# Minibinder mutations against a GNAT family N-acetyltransferase

Target, a GNAT family N-acetyltransferase: MAGENASGSGRDERDGDNRASDERDGPDPRVRPGRTADADRIRELQSHLRQPSPDLLEYGLAVGAAQVSVADGRVVGYLLPVDAPNRPGVHVAELVVAPAFRREGRARGLLRAAIADADGPVTLQAHPDNDAALALYESLGFEVVERRPDAYADGDALVLRLG

Starting binder: MRSFRRFLRRRFKDESDEELDRRIRRFAKHGRRYFKELVRHFKRLGFTEEELKEFSRKFANIFRELYREFGLDEDLDFNEDEFLEYLLR

This is the structural model for those sequences.
């Protein structure tokens, strides 16, 4: 996934946030659907991605599928789901959290919003060396289902699926 | 696949039918470029040309339905083969 490569997105490392209530991982109040007005800020966030897709951003905003994470009225994270080919469900095409706002559970919140909105399985791509992203995805229940050769400029990609 | 209009309504609950129609018309007019980028995205993920062609037909079907459902003009000149070639190029 382009987002996980660009951001080096980590999982929330802190259990000190005390989210131990396992029946209450409800919606993250910091996450909302993206709006057209968010576009310029999201393009700034896309600079952290290895392979940004500006034309996909317009689509995701126009259909209301994009999700953003907000801090003090400012977009600091972004996720773009797209239709998965040849099956129901979605693929997470972009996921990024601004470096200064990592380790606050924002990538997890964005992923949970996309999962809740999906009509089927959710897939994403990760570099095999991105241990932090893989740990985050595993903690959400994703499993590796495929390795795609040379999908990144610097090597293979893992495809992970939930559902 | 659900109606594209129903898909949009879920996300834009507060918009009028007229506002939603404008969104749909924009997509019918400009959506080929967005779908092309999506096809390129999955090509980079290693999907075969046959898988990408089948995926692209999904978009052609959506496009055709949007034109028919909302009376978007030009009719009628939707050329599936040209559309697929554009997306796969």
């Amino acid at each position: 996934m382009a987002g996980e490569n660009a951001s080096g997105s980590g999982r929330d490392e802190r259990d000190g946030d005390n989210r131990a209530s396992d029946e209450r991982d409800g919606p993250d109040p910091r996450v909302r659907p993206g709006r057209t007005a968010d576009a310029d800020r999201i393009r700034e966030l896309q600079s952290h991605l290895r392979q940004p897709s500006p034309d996909l951003l317009e689509y995701g905003l126009a259909v209301g599928a994009a999700q953003v994470s907000v801090a003090d009225g400012r977009v600091v994270g972004y996720l773009l789901p797209v239709d998965a080919p040849n099956r129901p469900g979605v693929h997470v095409a972009e996921l990024v959290v601004a470096p200064a706002f990592r380790r606050e559970g924002r990538a997890r919140g964005l992923l949970r919003a996309a999962i809740a909105d999906a009509d089927g399985p959710v897939t994403l791509q990760a570099h095999p060396d991105n241990d932090a992203a893989l740990a985050l995805y595993e903690s959400l229940g994703f499993e590796v289902v495929e390795r795609r050769p040379d999908a990144y400029a610097d090597g293979d990609a893992l495809v992970l699926r939930l559902g | 696949m659900r109606s594209f209009r129903r898909f949009l309504r879920r996300r834009f609950k507060d918009e009028s039918d007229e506002e939603l129609d404008r969104r749909i018309r924009r997509f019918a007019k400009h959506g080929r470029r967005y779908f092309k980028e999506l096809v390129r995205h999955f090509k980079r993920l290693g999907f075969t040309e046959e898988e990408l062609k089948e995926f692209s037909r999904k978009f052609a079907n959506i496009f055709r339905e949007l034109y028919r459902e909302f009376g978007l003009d030009e009719d009628l000149d939707f050329n599936e083969d040209e559309f697929l070639e554009y997306l796969l190029r």

All structures and outcomes here are computed predictions, and none has been checked by experiment.

## Phe7→Leu

Phe7→Leu is predicted to leave the binder about as sticky toward the target as the starting design, which stays the baseline. In the binder's first helix, Phe7 rests against target Val63, and the smaller leucine loses that contact. Binder Arg11 gains a hydrogen bond to the Val63 backbone and a contact with target Ala65, which may compensate.

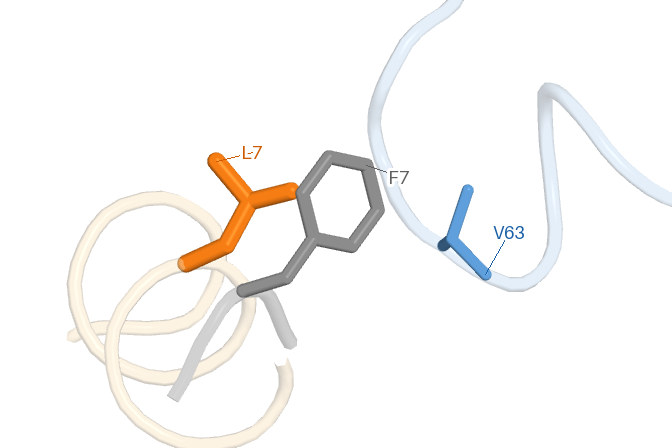
Phe7→Leu beside target Val63, with the old side chain in gray, the new one in orange and the target in blue. These views use one predicted model apiece and draw its polar contacts as dashes; the description keeps to bonds found in a majority of the models.

## Arg10→Trp, Glu37→Phe and Leu45→Met

This trio on the target: probable impairment, so the baseline stands. Originally, Arg10 in the binder's first helix grazes target Asp119. In the second helix, Glu37 lies against target Asp55 and Leu56, and Leu45 against target His91 and Gln125. The variant cannot be placed reliably on the target, so its contacts offer no explanation and no one mutation can be blamed.

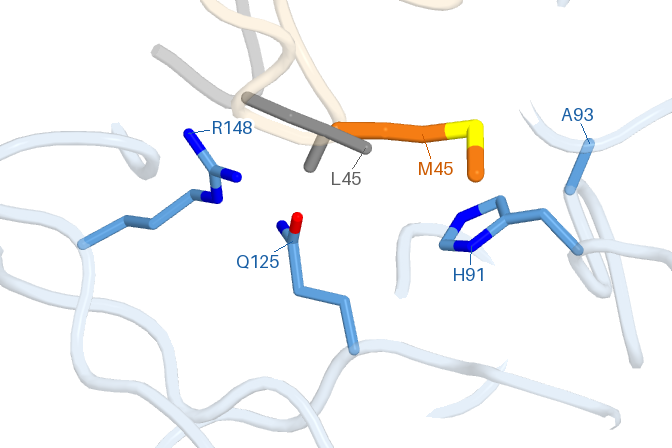
Leu45→Met near target His91, Ala93, Gln125 and Arg148, with the variant overlaid on the earlier design's pose.

## Gly31→Ser

The Gly31→Ser form is predicted to perform far better than the baseline, and replaces it. Neither residue keeps a hold on the target from this spot in the second helix, though binder Leu38 gains a contact with target Tyr59. Serine is less flexible than glycine and may steady the helix, but the contacts alone do not explain so large a gain.

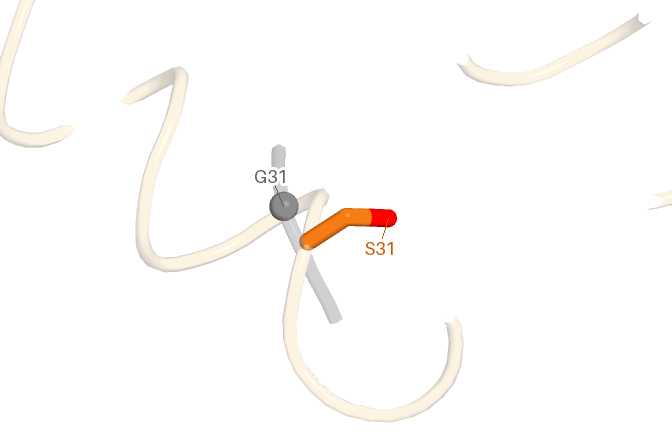
Gly31→Ser, with no target residue close enough to draw.

## Tyr34→Met

Tyr34→Met makes the binder much less sticky in the model and is dropped. From the second helix, Tyr34 lies against target Glu58 and Tyr59 and hydrogen-bonds to Glu58. Methionine keeps both packing contacts but has no hydroxyl to offer the carboxylate. The lost bond is a plausible cause, as is the loss of the rigid ring.

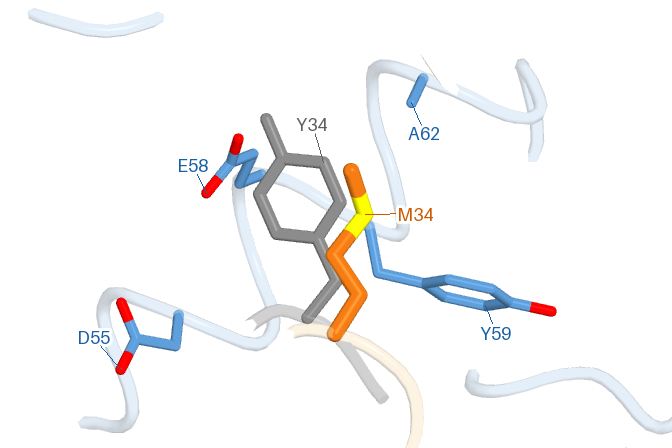
Tyr34→Met among target Asp55, Glu58, Tyr59 and Ala62.

## Arg44→Gln

Arg44→Gln on the target: probable wash, and the baseline keeps arginine. Arg44, late in the second helix, only brushes target Gln51, and glutamine finds no lasting partner. Elsewhere, binder Tyr34 gains contact with target Ala62 while binder Arg33 loses its packing against target Asp55. The charge at position 44 seems to contribute little.

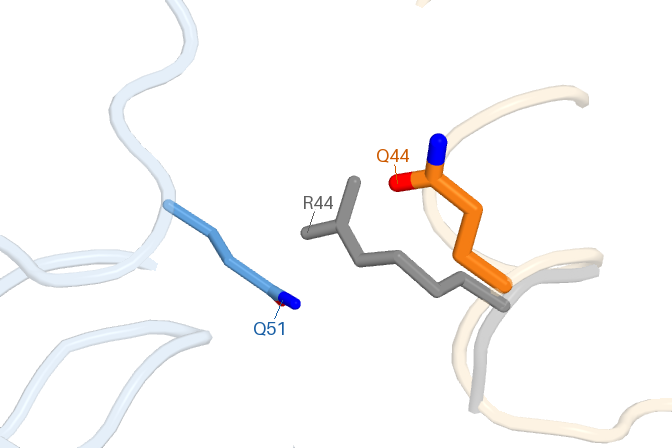
Arg44→Gln near target Gln51.

## Leu45→Phe

The Leu45→Phe form is expected to perform on a par with the baseline and is not kept. At the end of the second helix, Leu45 contacts target His91 and makes a backbone hydrogen bond to target Arg148. Phenylalanine lies against target Gln125 and Tyr152 instead.

Binder Glu51 gains a salt bridge to Arg148 and binder Arg44 a hydrogen bond to target Ser53, while binder Arg33 lets go of target Asp55 and binder Phe47 of target Pro85. The gains and losses appear to cancel.

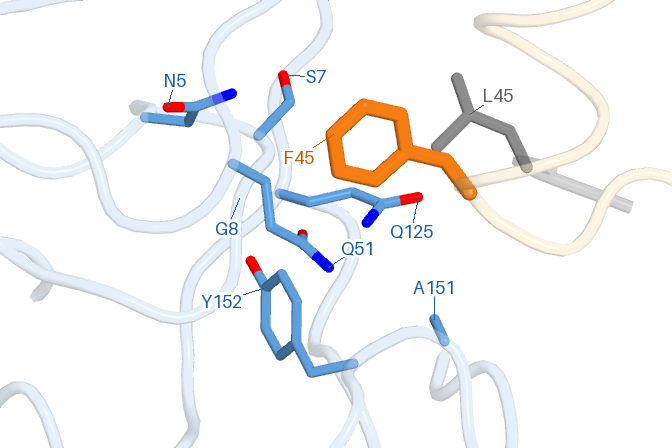
Leu45→Phe with target residues including Gln51, Gln125 and Tyr152.

## Arg33→Pro

Arg33→Pro is predicted to make the binder far less sticky, leaving the baseline in place. Arg33 reaches from the second helix to form salt bridges with target Asp55 and Glu58, neighbors on a target helix. Proline engages neither. It also lacks the backbone NH needed for helical hydrogen bonding, so lost charge and a disturbed helix may both matter.

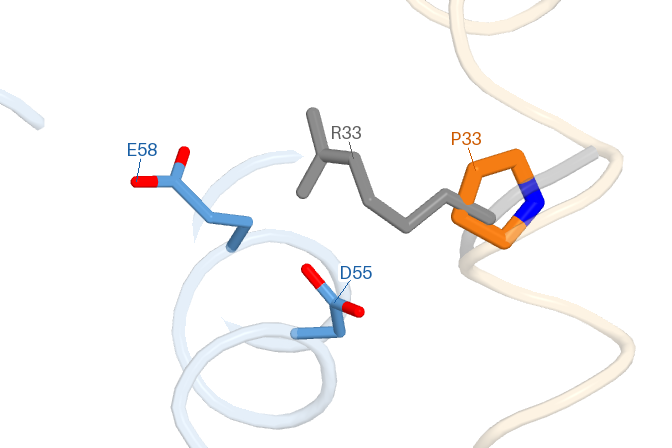
Arg33→Pro opposite target Asp55 and Glu58.

## His41→Leu

His41→Leu on the target: probable improvement, and it joins Ser31 in the baseline. In the second helix, His41 contacts target Leu56 and Ala93, whereas leucine settles against Val82 on a target strand. All three are nonpolar, so leucine probably suits the site better than a polar imidazole does.

Binder Phe42 trades target His91 for Ala84, and binder Phe55 gains target Asn86. The improvement comes despite binder Arg11 losing its salt bridge to target Asp117.

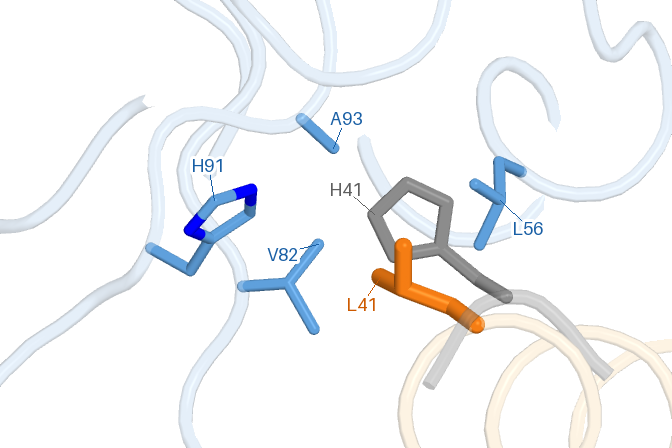
His41→Leu among target Leu56, Val82, His91 and Ala93.

## Arg33→Tyr, Leu38→Ile and Phe59→Ile

This form is predicted to perform far worse than the baseline and is set aside. Tyr33 loses the arginine's salt bridges to target Asp55 and Glu58. Further along the helix, Ile38 keeps target Tyr59 but exchanges target Leu56 for Val82. In the binder's third helix, Ile59 gives up the phenylalanine's contact with target Pro85.

Binder Tyr34 also loses its hydrogen bond to Glu58. Weaker pairing with the acidic patch is a reasonable suspect, although the three mutations cannot be separated.

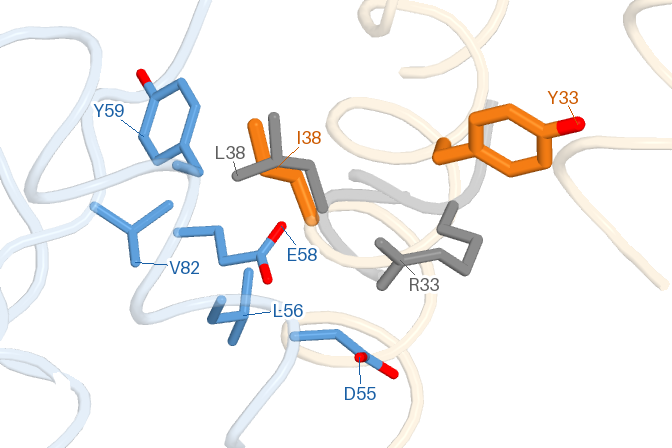
Leu38→Ile and Arg33→Tyr with target Asp55, Leu56, Glu58, Tyr59 and Val82.

## Ser3→Asn

Ser3→Asn leaves the modelled binder about as sticky as before, so the baseline retains serine. Position 3 lies near the start of the first helix, and neither residue engages the target consistently. Exchanging small polar side chains here evidently matters little.

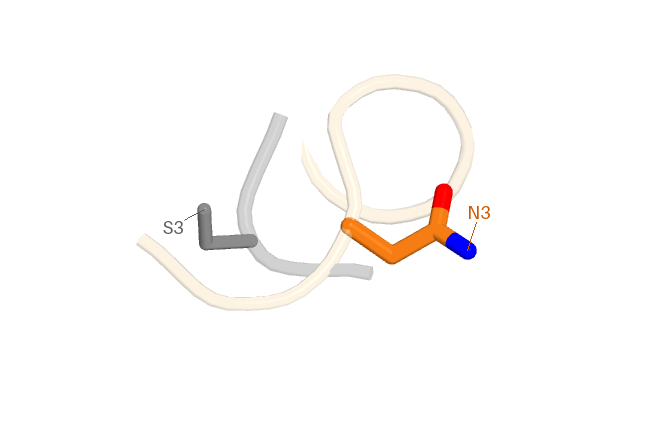
Ser3→Asn, with no target residue within drawing range.

## Phe12→His, Tyr34→Met and Glu51→His

These mutations on the target: probable impairment, and a large one, so none is kept. Phe12, in the loop after the binder's first helix, covers target Val63 and Gly64. Histidine replaces that packing with a hydrogen bond to the backbone of target Ala62. In the third helix, His51 loses the glutamate's hydrogen bond to target Asn86 and salt bridge to target Arg87.

Met34 again cannot hydrogen-bond to target Glu58, and binder Arg33 loses its bridge there, though binder Arg26 gains one. Tyr34→Met is very costly alone and could account for much of this result.

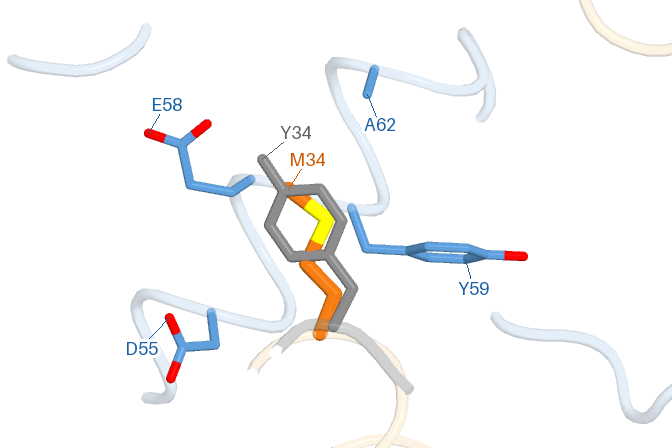
Tyr34→Met facing target Asp55, Glu58, Tyr59 and Ala62.

## Leu8→Tyr, Phe12→Met and Arg33→Asn

This form is computed to perform much worse than the baseline and is discarded. In the first helix, Tyr8 keeps the leucine's contact with target Val63 and adds packing and a hydrogen bond to the backbone at target Ala62. However, Met12 only skims target Leu61 and Gly64, and binder Phe27 loses Val63.

Short, neutral Asn33 makes neither of the arginine's salt bridges. Their loss fits the other substitutions at position 33, but thinner aromatic cover on Val63 may also contribute.

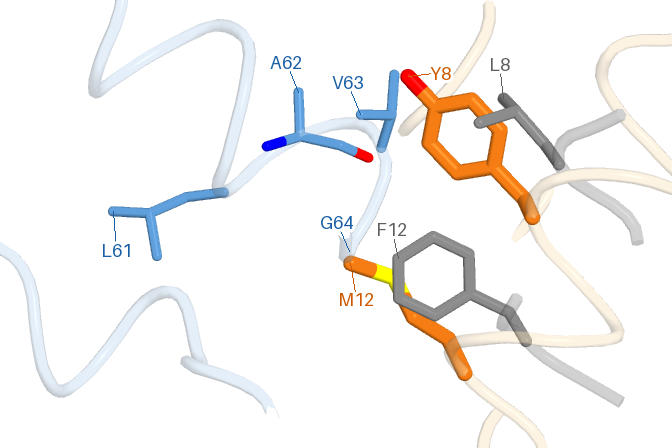
Phe12→Met and Leu8→Tyr beside target Leu61, Ala62, Val63 and Gly64.

## Glu37→Arg, Leu41→Ala and Glu54→Val

Together these are predicted to make the binder far less sticky, and the baseline is unchanged. Glu37 hydrogen-bonds to target Ser53 but sits near the like charge of target Asp55. Arginine removes that mismatch and forms a salt bridge with target Glu58. Ala41 touches target Leu56 instead of Val82, and Val54, in the third helix, rests against target Asn86, which the glutamate only grazes.

The binder also shifts on the target, with its Arg33 losing the bridge to Asp55 and its Tyr34 the bond to Glu58. Alanine may underfill the nonpolar site, or Arg37 may compete with its neighbors for the acidic patch.

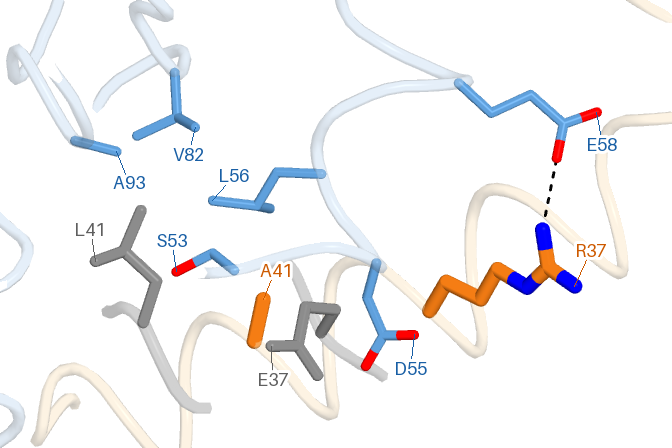
Glu37→Arg and Leu41→Ala with target Ser53, Asp55, Leu56, Glu58, Val82 and Ala93.

## Arg44→Gln with Leu41 present

Arg44→Gln on the target: again a probable wash, and not adopted. Arginine makes glancing contact with target Gln51 and Arg148, and glutamine with target Ala6, Gln125 and Arg148. Binder Leu38 loses target Leu56 at no clear cost. Position 44 looks tolerant in both backgrounds.

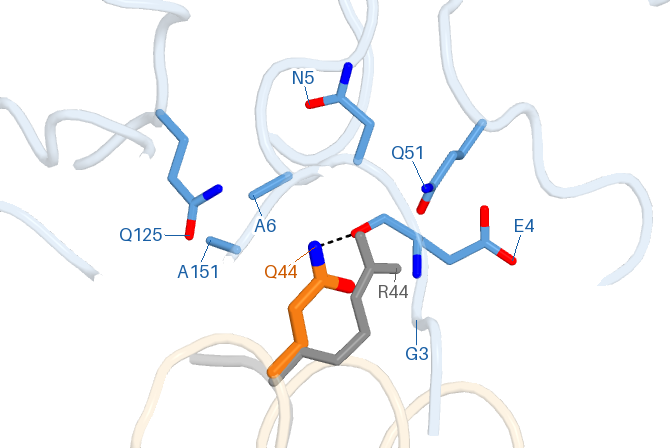
Arg44→Gln with target residues including Ala6, Gln51 and Gln125.

## Leu8→Val, Glu37→Ala and Glu54→Lys

This form is predicted to perform better than the baseline, and all three mutations are carried forward. Ala37 gives up the hydrogen bond to target Ser53 but stays against target Asp55 and Leu56, with no negative charge to repel Asp55. Val8 loses the leucine's contact with target Val63, and Lys54 loses the glutamate's faint one with target Asn86.

Binder Phe7 and Arg10 now reach target Asp83, Arg10 through a salt bridge, while binder Glu51 loses its bridge to target Arg87. Relieved repulsion is a plausible benefit, but no variant isolates it.

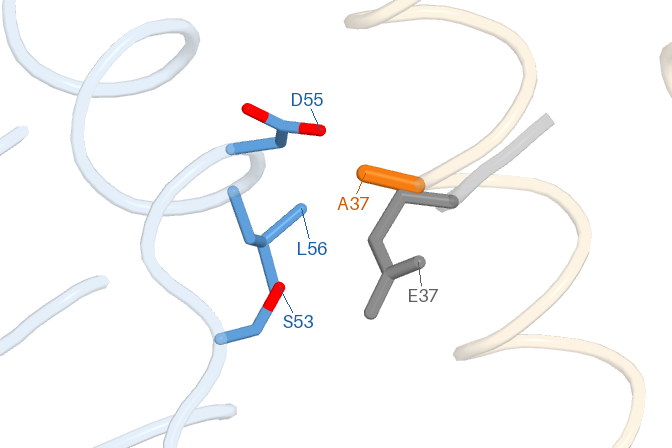
Glu37→Ala next to target Ser53, Asp55 and Leu56.

## The resulting design

The best design overall carries Leu8→Val, Gly31→Ser, Glu37→Ala, His41→Leu and Glu54→Lys. It is predicted to bind far better than the starting design, with a confidently modelled interface.

Final binder: MRSFRRFVRRRFKDESDEELDRRIRRFAKHSRRYFKALVRLFKRLGFTEEELKKFSRKFANIFRELYREFGLDEDLDFNEDEFLEYLLR

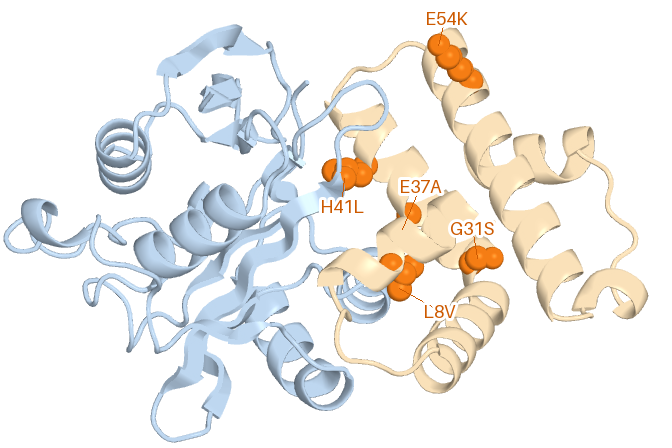
The whole final complex, with the target in pale blue, the binder in pale orange and the side chains that differ from the start as orange spheres.

## What the target wants

The predictions favor a steady second helix in the binder, with serine rather than glycine at 31 and arginine at 33 to pair with target Asp55 and Glu58. They favor tyrosine at 34, against target Glu58, Tyr59 and Ala62. Its hydrogen bond is absent from the final model, so the ring may matter as well as the hydroxyl.

Nonpolar side chains carry much of the remaining interface. Binder Leu38, Leu41 and Phe42 cover the patch formed by target Leu56, Tyr59, Val82 and Ala93. Binder Phe7, Phe12 and Phe27 surround target Val63, while binder Phe42, Phe47 and Phe55 meet target Pro85. Binder Arg10 and Arg11 add salt bridges to target Asp83 and Asp117.

A small, neutral residue at binder position 37 looks suitable, though that evidence comes from combined mutations. Positions 3, 7, 44 and 45 each tolerate the single substitution tried there. The predictions argue most clearly against proline at 33 and methionine at 34, and more tentatively against other neutral residues at 33, replacing Phe12 or shrinking Leu41.